# Designing an antibody against MafB, step by step

The target is MafB, a protein from Pseudomonadota bacteria, and the sequence shown may be just one of its domains.

Target sequence: MAGGNKSLKIGTQSVEKSTGRTIPNNLKEQLAMEEVKANPQGKTPARIPPMSDTKNGWLAKDGWVKRVQNINKVEIHYIENTRTGEKTDFKFKD

Starting antibody, heavy and light variable domains: VH: EVKLVESGGGLVKPGGSLKLSCAASGFTFSKAIMSWVRQSPEKRLEWVAEVNQDPDEKYYPDTVTGRFTISRDNAKNILYLEMSSLRSEDTAMYYCTRWEYDDDDLFPLNYWGQGTLVTVSA VL: DILLTQSPASLSASVGETVTITCRASENVNIDFAWYQQKQGKSPQLLVYNAYKLAEGVPSRFSGSGSDTQFSLKINTLQPEDFGTYYCQHYYNNSQTFGGGTKLEIK

This is the structural model for those sequences.
Amino acid sequence: MAGGNKSLKIGTQSVEKSTGRTIPNNLKEQLAMEEVKANPQGKTPARIPPMSDTKNGWLAKDGWVKRVQNINKVEIHYIENTRTGEKTDFKFKD
Amino acid sequence: EVKLVESGGGLVKPGGSLKLSCAASGFTFSKAIMSWVRQSPEKRLEWVAEVNQDPDEKYYPDTVTGRFTISRDNAKNILYLEMSSLRSEDTAMYYCTRWEYDDDDLFPLNYWGQGTLVTVSA
Amino acid sequence: DILLTQSPASLSASVGETVTITCRASENVNIDFAWYQQKQGKSPQLLVYNAYKLAEGVPSRFSGSGSDTQFSLKINTLQPEDFGTYYCQHYYNNSQTFGGGTKLEIK
Repeated sequence: MAGGNKSLKIGTQSVEKSTGRTIPNNLKEQLAMEEVKANPQGKTPARIPPMSDTKNGWLAKDGWVKRVQNINKVEIHYIENTRTGEKTDFKFKD
Repeated sequence: EVKLVESGGGLVKPGGSLKLSCAASGFTFSKAIMSWVRQSPEKRLEWVAEVNQDPDEKYYPDTVTGRFTISRDNAKNILYLEMSSLRSEDTAMYYCTRWEYDDDDLFPLNYWGQGTLVTVSA
Repeated sequence: DILLTQSPASLSASVGETVTITCRASENVNIDFAWYQQKQGKSPQLLVYNAYKLAEGVPSRFSGSGSDTQFSLKINTLQPEDFGTYYCQHYYNNSQTFGGGTKLEIK
């Protein structure tokens, strides 16, 4: 059986690479993140700078945009590549 | 400490022109989104101009479009508002204001100057 | 333009009371919404942003709530320093509009 180190299992092995907090503090946060990942409907906020994360290679010129989605006062950020549809860097915003 | 200091207000006749300045210090000016907000004698607040970090991205409400121009000098840390075709309803205290984007959080107008008074009167 | 209808226009209350100020937007502004306090002779100061988040240094007796078109600012246990004028604001997309203000007077 594949061990408990997949992204849906507990422990450090399930922690995704992210620029912020990925571990929920309570059930409300856990359900909110699961909903965002299952049904991403985040919007790109006005007045934010274009993506320029050179360390991770997430640049606006390559199609990357910031997305923000709020569920029951849980603010969740992720990034999306508008050319490929890839979504990553999911994190809680406190 | 963040400081925003407006200047250039004064008395002007209808149809006249005026250029306001806002000297900024205590933050990285070139990375901030800046706005002008005015307050009428009746104490109503109205946003009248905004400029992005990209100086070519500018936004205005319909009430001032075509008459007001916002600009920024990132080398001197100065925000400008050029006003033309002034009317009596443009009489107000004009505030320079700052947006802060920090740690993925956007703070709207979290610093305001003391304002500069523009009076448009015949 | 998105209009903000702020109510009441003025409000009188005693120290220790709880007051609520409301603001209605003519269009959905999501949570791109803020509240400002202005004391006489001073510039406005940010109290609440993103509808519910307190700005730095703002006492916890202030709280914001709402989304979309209906928003409220609540001040619990009113203090003498809380009197002044309060303004709501939306900043949806690349636009901004302020409410007409609420003058809060201490009895």

The site combines strands and loops and is rich in positive charge. Target Arg47 lies among heavy Ile33, Glu50, Trp99 and Leu106. Aspartates in heavy CDR3, a binding loop, meet target Lys66, Lys91 and Lys93, while the light chain reaches target Glu75. Numbering runs sequentially along each chain rather than following an antibody scheme.

Every structure here, and every gain, loss or tie, is computed rather than measured. Each step alters the current lead, the best design so far, and is compared with it.

## Step 1: light lysine 53 to asparagine

Problem: Light Lys53, in CDR2, forms a salt bridge with target Glu75. What happens with a shorter, neutral asparagine?

Solution: The modelled interaction gets weaker, and the starting design stays. No reliable pose emerges, so losing the charge pair is only a possible explanation.

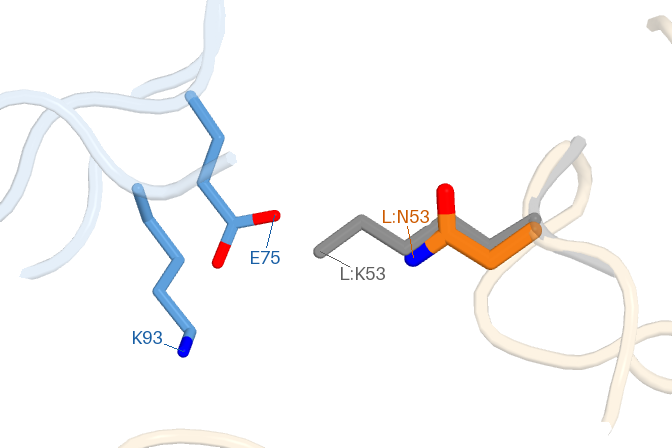
Light lysine 53 to asparagine is overlaid on the earlier pose near target Glu75 and Lys93, with the old side chain gray, the new one orange and target residues blue. Each close-up shows one of several predicted models, with close polar atoms joined by dashes; a bond that most other predictions lack is treated as absent in the text.

## Step 2: light isoleucine 31 to phenylalanine

Problem: Light Ile31, in CDR1, only grazes target Asn70. How does an aromatic ring fare?

Solution: This is a better predicted binder and becomes the current lead. Light Phe31 packs against Asn70, probably because the larger side chain fills spare room. Elsewhere, heavy Asp105 gains a salt bridge with target Lys93, and light Asn50 a hydrogen bond to target Glu75.

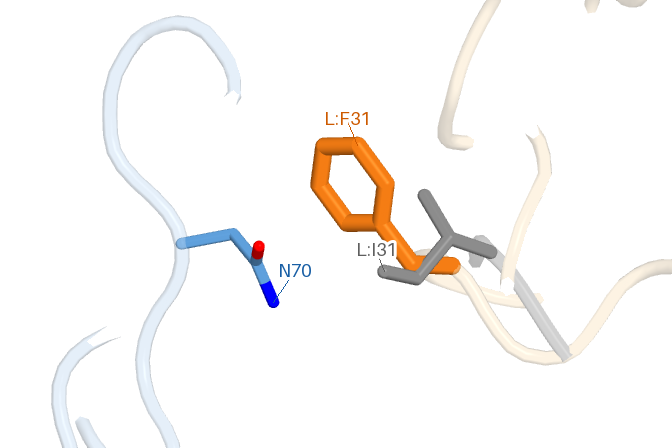
Light isoleucine 31 to phenylalanine is shown beside target Asn70.

## Step 3: heavy tryptophan 99 to glutamate, light asparagine 94 to isoleucine

Problem: Heavy Trp99 packs against target Arg47, and light Asn94 brushes target Ala46 and Arg47. What follows from changing both CDR3 residues?

Solution: The modelled interaction gets much weaker, so both changes are dropped. The pose is too uncertain to read. Arginine's flat charged group often rests well on aromatic rings, which makes the lost tryptophan a suspect, though neither change is tested alone.

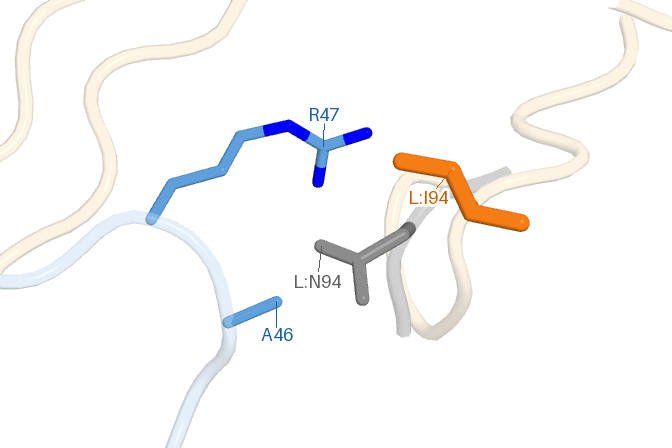
Light asparagine 94 to isoleucine is overlaid on the earlier pose near target Ala46 and Arg47.

## Step 4: heavy phenylalanine 107 to glutamate, heavy proline 108 to leucine

Problem: Neither heavy CDR3 residue touches the target consistently. Does changing them matter?

Solution: The modelled interaction gets stronger, and both changes enter the current lead. Heavy Glu107 forms a salt bridge with target Lys93, while heavy Leu108 makes no lasting contact.

The pose also shifts. Heavy Tyr101 trades target Pro49 for Arg47, heavy Leu106 gains target Ile48, and light Phe31 reaches target Lys43. Heavy Glu50 stops packing on Arg47, and heavy Asp103 loses its backbone hydrogen bond to Lys93. The new charge pair plausibly helps, but removing a rigid proline may matter too.

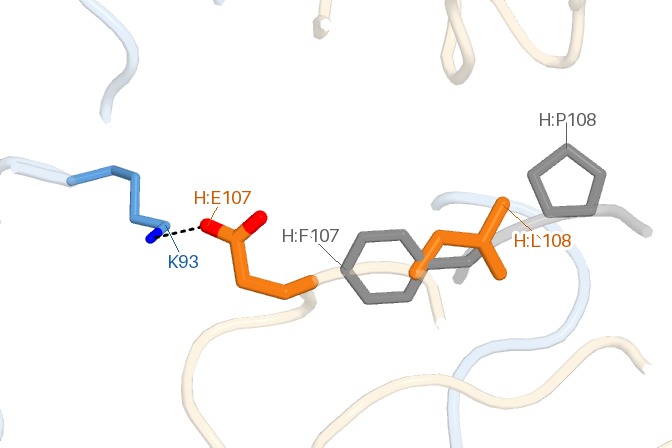
Heavy phenylalanine 107 to glutamate and proline 108 to leucine appear near target Lys93, with the old binder overlaid on the new pose.

## Step 5: light lysine 53 to asparagine, light tyrosine 92 to serine

Problem: Light Lys53 pairs with target Glu75 but also lies near the positive target Lys93. Light Tyr92, in CDR3, has no regular contact. What does this combination do?

Solution: It yields a better predicted binder, the new current lead. Light Asn53 hydrogen bonds to Glu75, light Tyr52 loses its contacts with that glutamate, and light Ser92 stays clear of the target. Asparagine may keep a polar link while relieving repulsion from Lys93. Since it fared worse in step 1, any benefit seems to depend on the intervening changes or the accompanying serine.

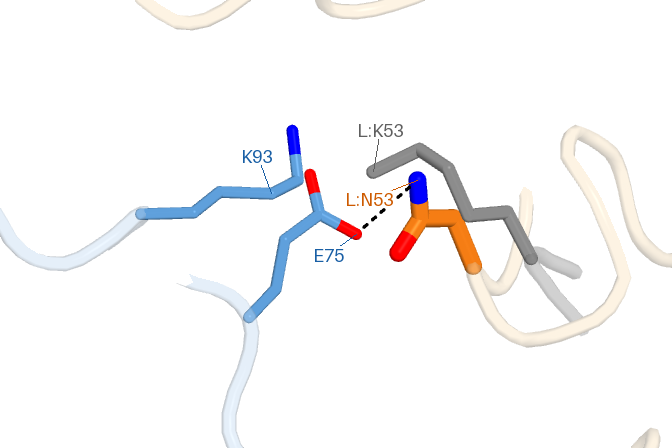
Light lysine 53 to asparagine is shown with target Glu75 and Lys93.

## Step 6: heavy leucine 106 to phenylalanine, light tyrosine 49 to threonine

Problem: Heavy Leu106 packs against target Ile48, Lys66 and His77, while light Tyr49, in the framework, skims target Lys93. What if the first grows and the second shrinks?

Solution: Predicted binding weakens, and the current lead stands. Heavy Phe106 keeps the same partners, and light Thr49 has none. Light Tyr91 gains contacts with target Ala46 and Arg47, but hydrogen bonds vanish between heavy Asp105 and Lys93 and between light Asn53 and target Glu75. Either change could be disturbing those neighbours.

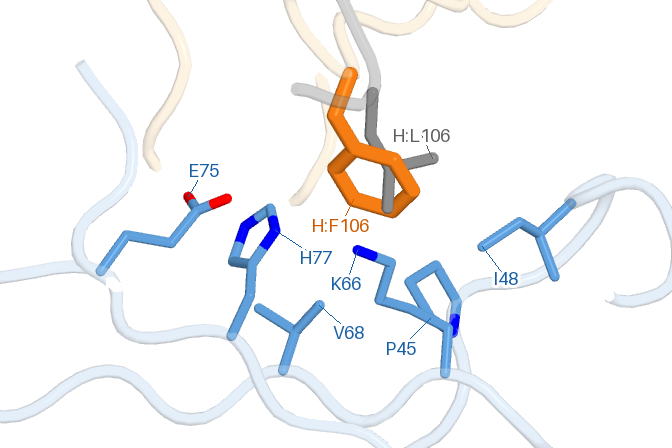
Heavy leucine 106 to phenylalanine is shown among target residues including Ile48, Lys66 and His77.

## Step 7: light tyrosine 52 to histidine, light asparagine 53 to lysine

Problem: Light Tyr52 rests on target Asn70, and light Asn53 hydrogen bonds to target Glu75. How do histidine and a restored lysine compare?

Solution: They make a poorer predicted binder and are discarded. Light His52 hardly reaches Asn70. Light Lys53 regains the Glu75 salt bridge, along with its closeness to target Lys93. Reduced packing, repulsion or both may outweigh the bridge.

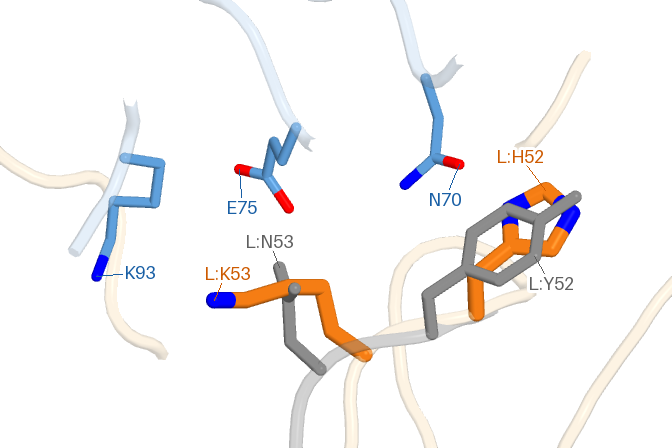
Light tyrosine 52 to histidine and asparagine 53 to lysine appear with target Asn70, Glu75 and Lys93.

## Step 8: heavy aspartate 104 to proline, light tyrosine 52 to phenylalanine

Problem: Heavy Asp104 now only brushes target Lys91, and light Tyr52 packs on target Asn70. What comes of removing a charge and a hydroxyl?

Solution: The modelled interaction is about the same, so the current lead stays. Heavy Pro104 grazes target Lys66 and Lys91, and light Phe52 still packs on Asn70. Apparently the ring suffices at light 52, and the charge at heavy 104 adds little.

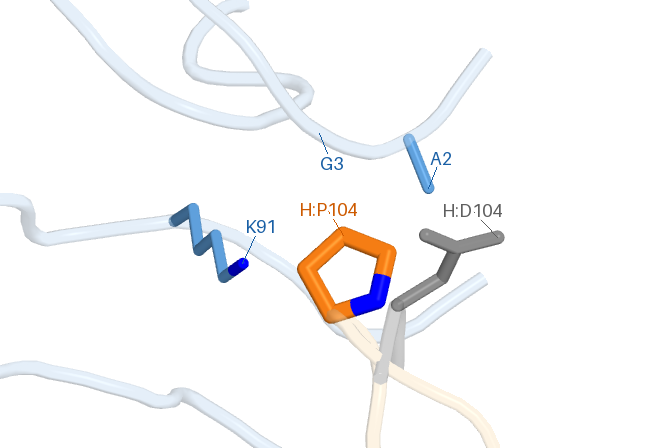
Heavy aspartate 104 to proline is shown near target Ala2, Gly3 and Lys91.

## Step 9: heavy isoleucine 33 to tyrosine, heavy tryptophan 99 to aspartate

Problem: Heavy Ile33, in CDR1, and heavy Trp99 both pack against target Arg47. How does the arginine take to a tyrosine and an acid?

Solution: The modelled interaction gets weaker, and neither change is kept. Heavy Tyr33 packs on Arg47 and heavy Asp99 forms a salt bridge with it, but heavy Leu106 loses target Ile48. As in step 3, an acid may be a poor substitute for the broad ring, although the partner change could share the blame.

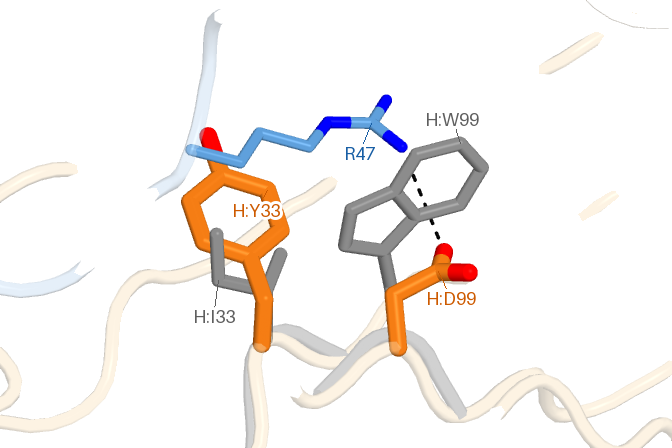
Heavy isoleucine 33 to tyrosine and tryptophan 99 to aspartate are shown around target Arg47.

## Step 10: heavy aspartate 104 to glutamate, light serine 95 to threonine

Problem: Heavy Asp104 lightly touches target Lys91, and light Ser95, in CDR3, no longer has a consistent contact. What does an extra carbon on each do?

Solution: Predicted binding holds level, and the current lead is retained. Heavy Glu104 still just grazes Lys91, and light Thr95 finds no partner. Both positions seem too peripheral for such mild changes to register.

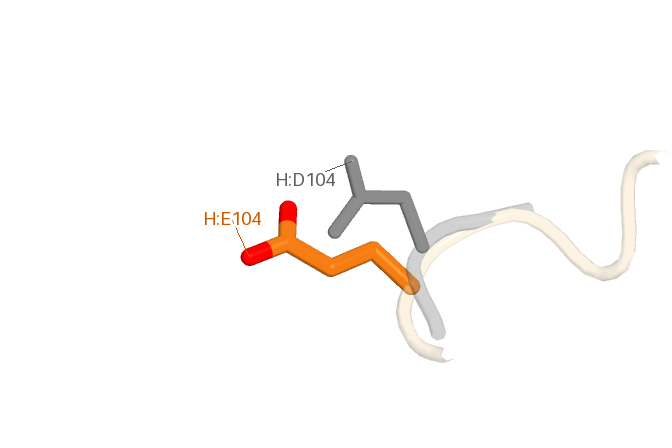
Heavy aspartate 104 to glutamate is shown, with no target residue close enough to draw.

## Step 11: light phenylalanine 31 to histidine, light asparagine 50 to glutamine

Problem: Light Phe31 now packs against target Lys43, Pro45 and Val68, while light Asn50, in CDR2, skims Pro45. What happens with a polar ring and a longer amide?

Solution: The result is a comparable predicted binder, which does not replace the current lead. Light His31 loses steady contact, while light Gln50 packs on Pro45. The gain may offset the loss.

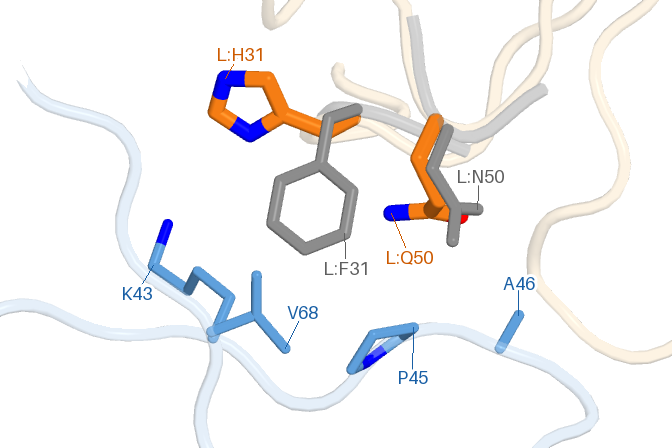
Light phenylalanine 31 to histidine and asparagine 50 to glutamine appear with target Lys43, Pro45, Ala46 and Val68.

## Step 12: heavy tyrosine 101 to glutamine, heavy leucine 106 to serine

Problem: Heavy Tyr101 packs on target Arg47 and Ile48, and heavy Leu106 on target Ile48, Lys66 and His77. How do smaller polar residues fare?

Solution: The modelled interaction is essentially unchanged, and the current lead remains. Heavy Gln101 keeps Ile48, heavy Ser106 merely brushes target Lys93, and heavy Glu107 loses its salt bridge. However, heavy Asp103 now packs on target Pro49 and Met51 and hydrogen bonds to the backbone of target Ser52. The loop seems to compensate with a different grip.

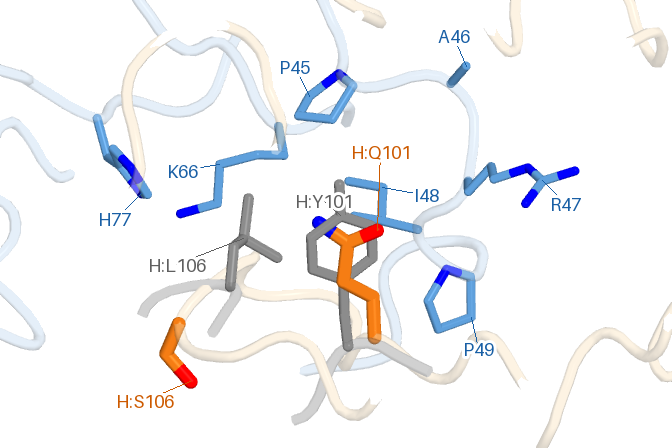
Heavy tyrosine 101 to glutamine and leucine 106 to serine are shown near target residues including Arg47, Ile48, Lys66 and His77.

## Step 13: heavy aspartate 105 to tryptophan, light aspartate 32 to valine

Problem: Heavy Asp105 makes a backbone hydrogen bond with target Lys93. Light Asp32, in CDR1, packs on target Ala46 and hydrogen bonds to its backbone. What if both become hydrophobic?

Solution: This far poorer predicted binder is set aside. Heavy Trp105 packs on target Gly20 and Lys93, and light Val32 on target Pro45 and Ala46, but both original hydrogen bonds disappear. New contacts from heavy Leu106 to Pro45 and light Tyr49 to Lys93 do not rescue it. Nonpolar bulk probably suits these polar partners badly.

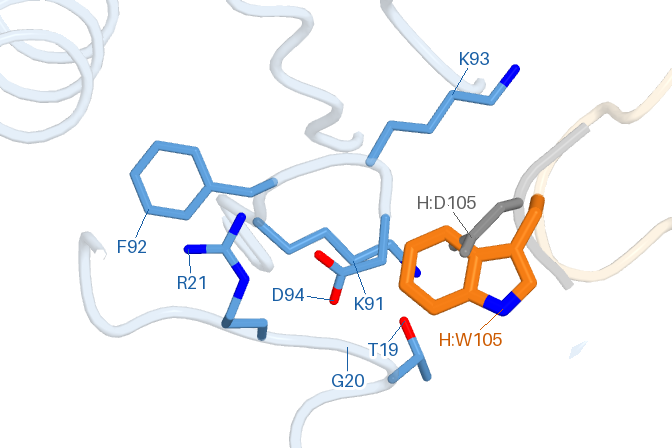
Heavy aspartate 105 to tryptophan is shown among target residues including Gly20, Lys91 and Lys93.

## Step 14: light aspartate 32 to valine

Problem: Light Asp32 holds target Ala46 through packing and a hydrogen bond to its backbone. What does valine do alone?

Solution: The modelled interaction gets weaker, so the aspartate stays. Light Val32 packs on target Pro45 and Ala46, but its side chain cannot hydrogen bond, which likely explains the decline. The larger drop in step 13 suggests that heavy Trp105 adds a cost of its own.

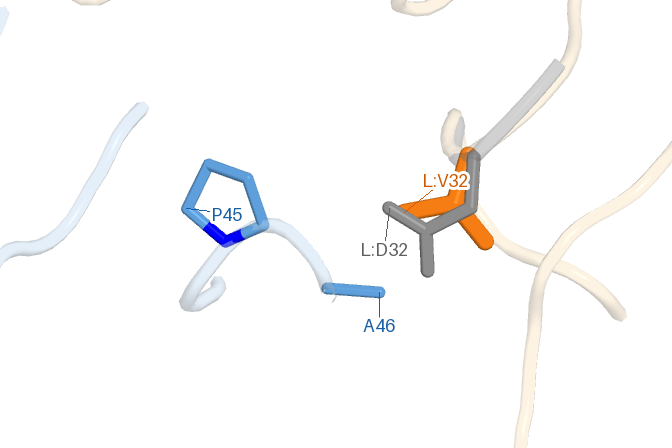
Light aspartate 32 to valine is shown beside target Pro45 and Ala46.

## Step 15: light phenylalanine 31 to glycine, light tyrosine 91 to arginine

Problem: Light Phe31 covers target Lys43, Pro45 and Val68, and light Tyr91, in CDR3, lies against target Arg47. What follows from replacing both rings?

Solution: Predicted binding falls sharply, and the pair is rejected. With no dependable pose, the cause is uncertain. Glycine offers no side chain for packing, and a new arginine could repel Arg47.

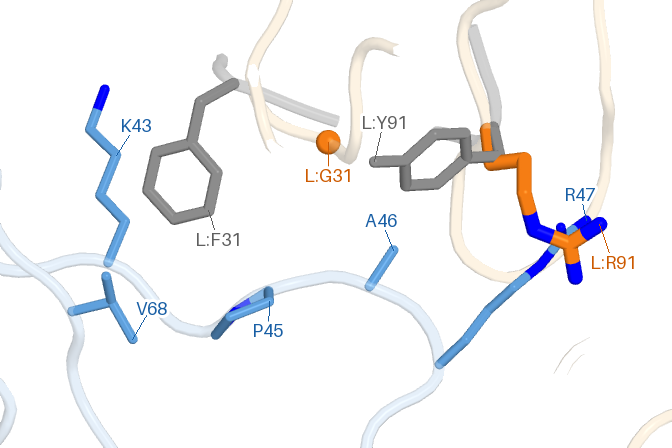
Light phenylalanine 31 to glycine and tyrosine 91 to arginine are overlaid on the earlier pose near target Lys43, Pro45, Ala46, Arg47 and Val68.

## Step 16: light aspartate 32 to asparagine

Problem: Light Asp32 packs on target Ala46 and hydrogen bonds to its backbone. How does a neutral residue of similar shape compare?

Solution: The modelled interaction stays about even, leaving the current lead in place. Light Asn32 preserves both the packing and the bond. Set beside valine, this suggests that hydrogen bonding matters here more than charge.

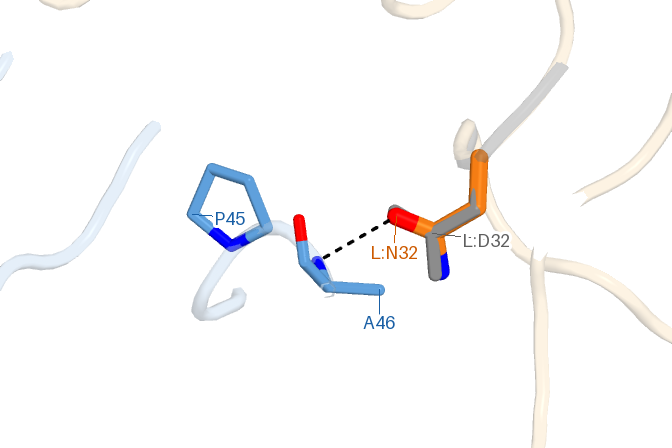
Light aspartate 32 to asparagine is shown beside target Pro45 and Ala46.

## The final design

The best design comes from step 5. It carries light Phe31, Asn53 and Ser92 with heavy Glu107 and Leu108. It is a far better predicted binder than the start, and its interface is modelled with confidence.

Final sequences: VH: EVKLVESGGGLVKPGGSLKLSCAASGFTFSKAIMSWVRQSPEKRLEWVAEVNQDPDEKYYPDTVTGRFTISRDNAKNILYLEMSSLRSEDTAMYYCTRWEYDDDDLELLNYWGQGTLVTVSA VL: DILLTQSPASLSASVGETVTITCRASENVNFDFAWYQQKQGKSPQLLVYNAYNLAEGVPSRFSGSGSDTQFSLKINTLQPEDFGTYYCQHYSNNSQTFGGGTKLEIK

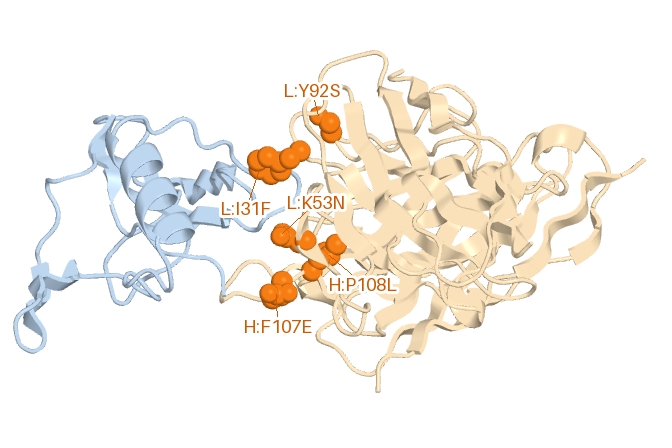
The final complex shows the target in pale blue, the binder in pale orange and side chains that differ from the start as orange spheres.

## What this target wants

The predictions favor enclosing target Arg47 with heavy Ile33, Trp99 and Tyr101 and light Tyr91 and Gln96, with heavy Glu50 supplying a salt bridge. At target Lys93, they favor acidic residues at heavy 105 and 107. Heavy Leu106 covers target Ile48, Lys66 and His77, though the loop can compensate when it changes together with heavy Tyr101.

On the light chain, the models favor phenylalanine at 31 over the original isoleucine, a small hydrogen-bonding residue at 32 for the target Ala46 backbone, and tyrosine or phenylalanine at 52 against target Asn70. Asparagine at light 53 suits target Glu75, but only alongside the other retained changes. Heavy 104 appears tolerant.

The predictions disfavor valine at light 32 and, less certainly because they come from paired changes, acids at heavy 99, tryptophan at heavy 105 and added positive charge near target Arg47 or Lys93.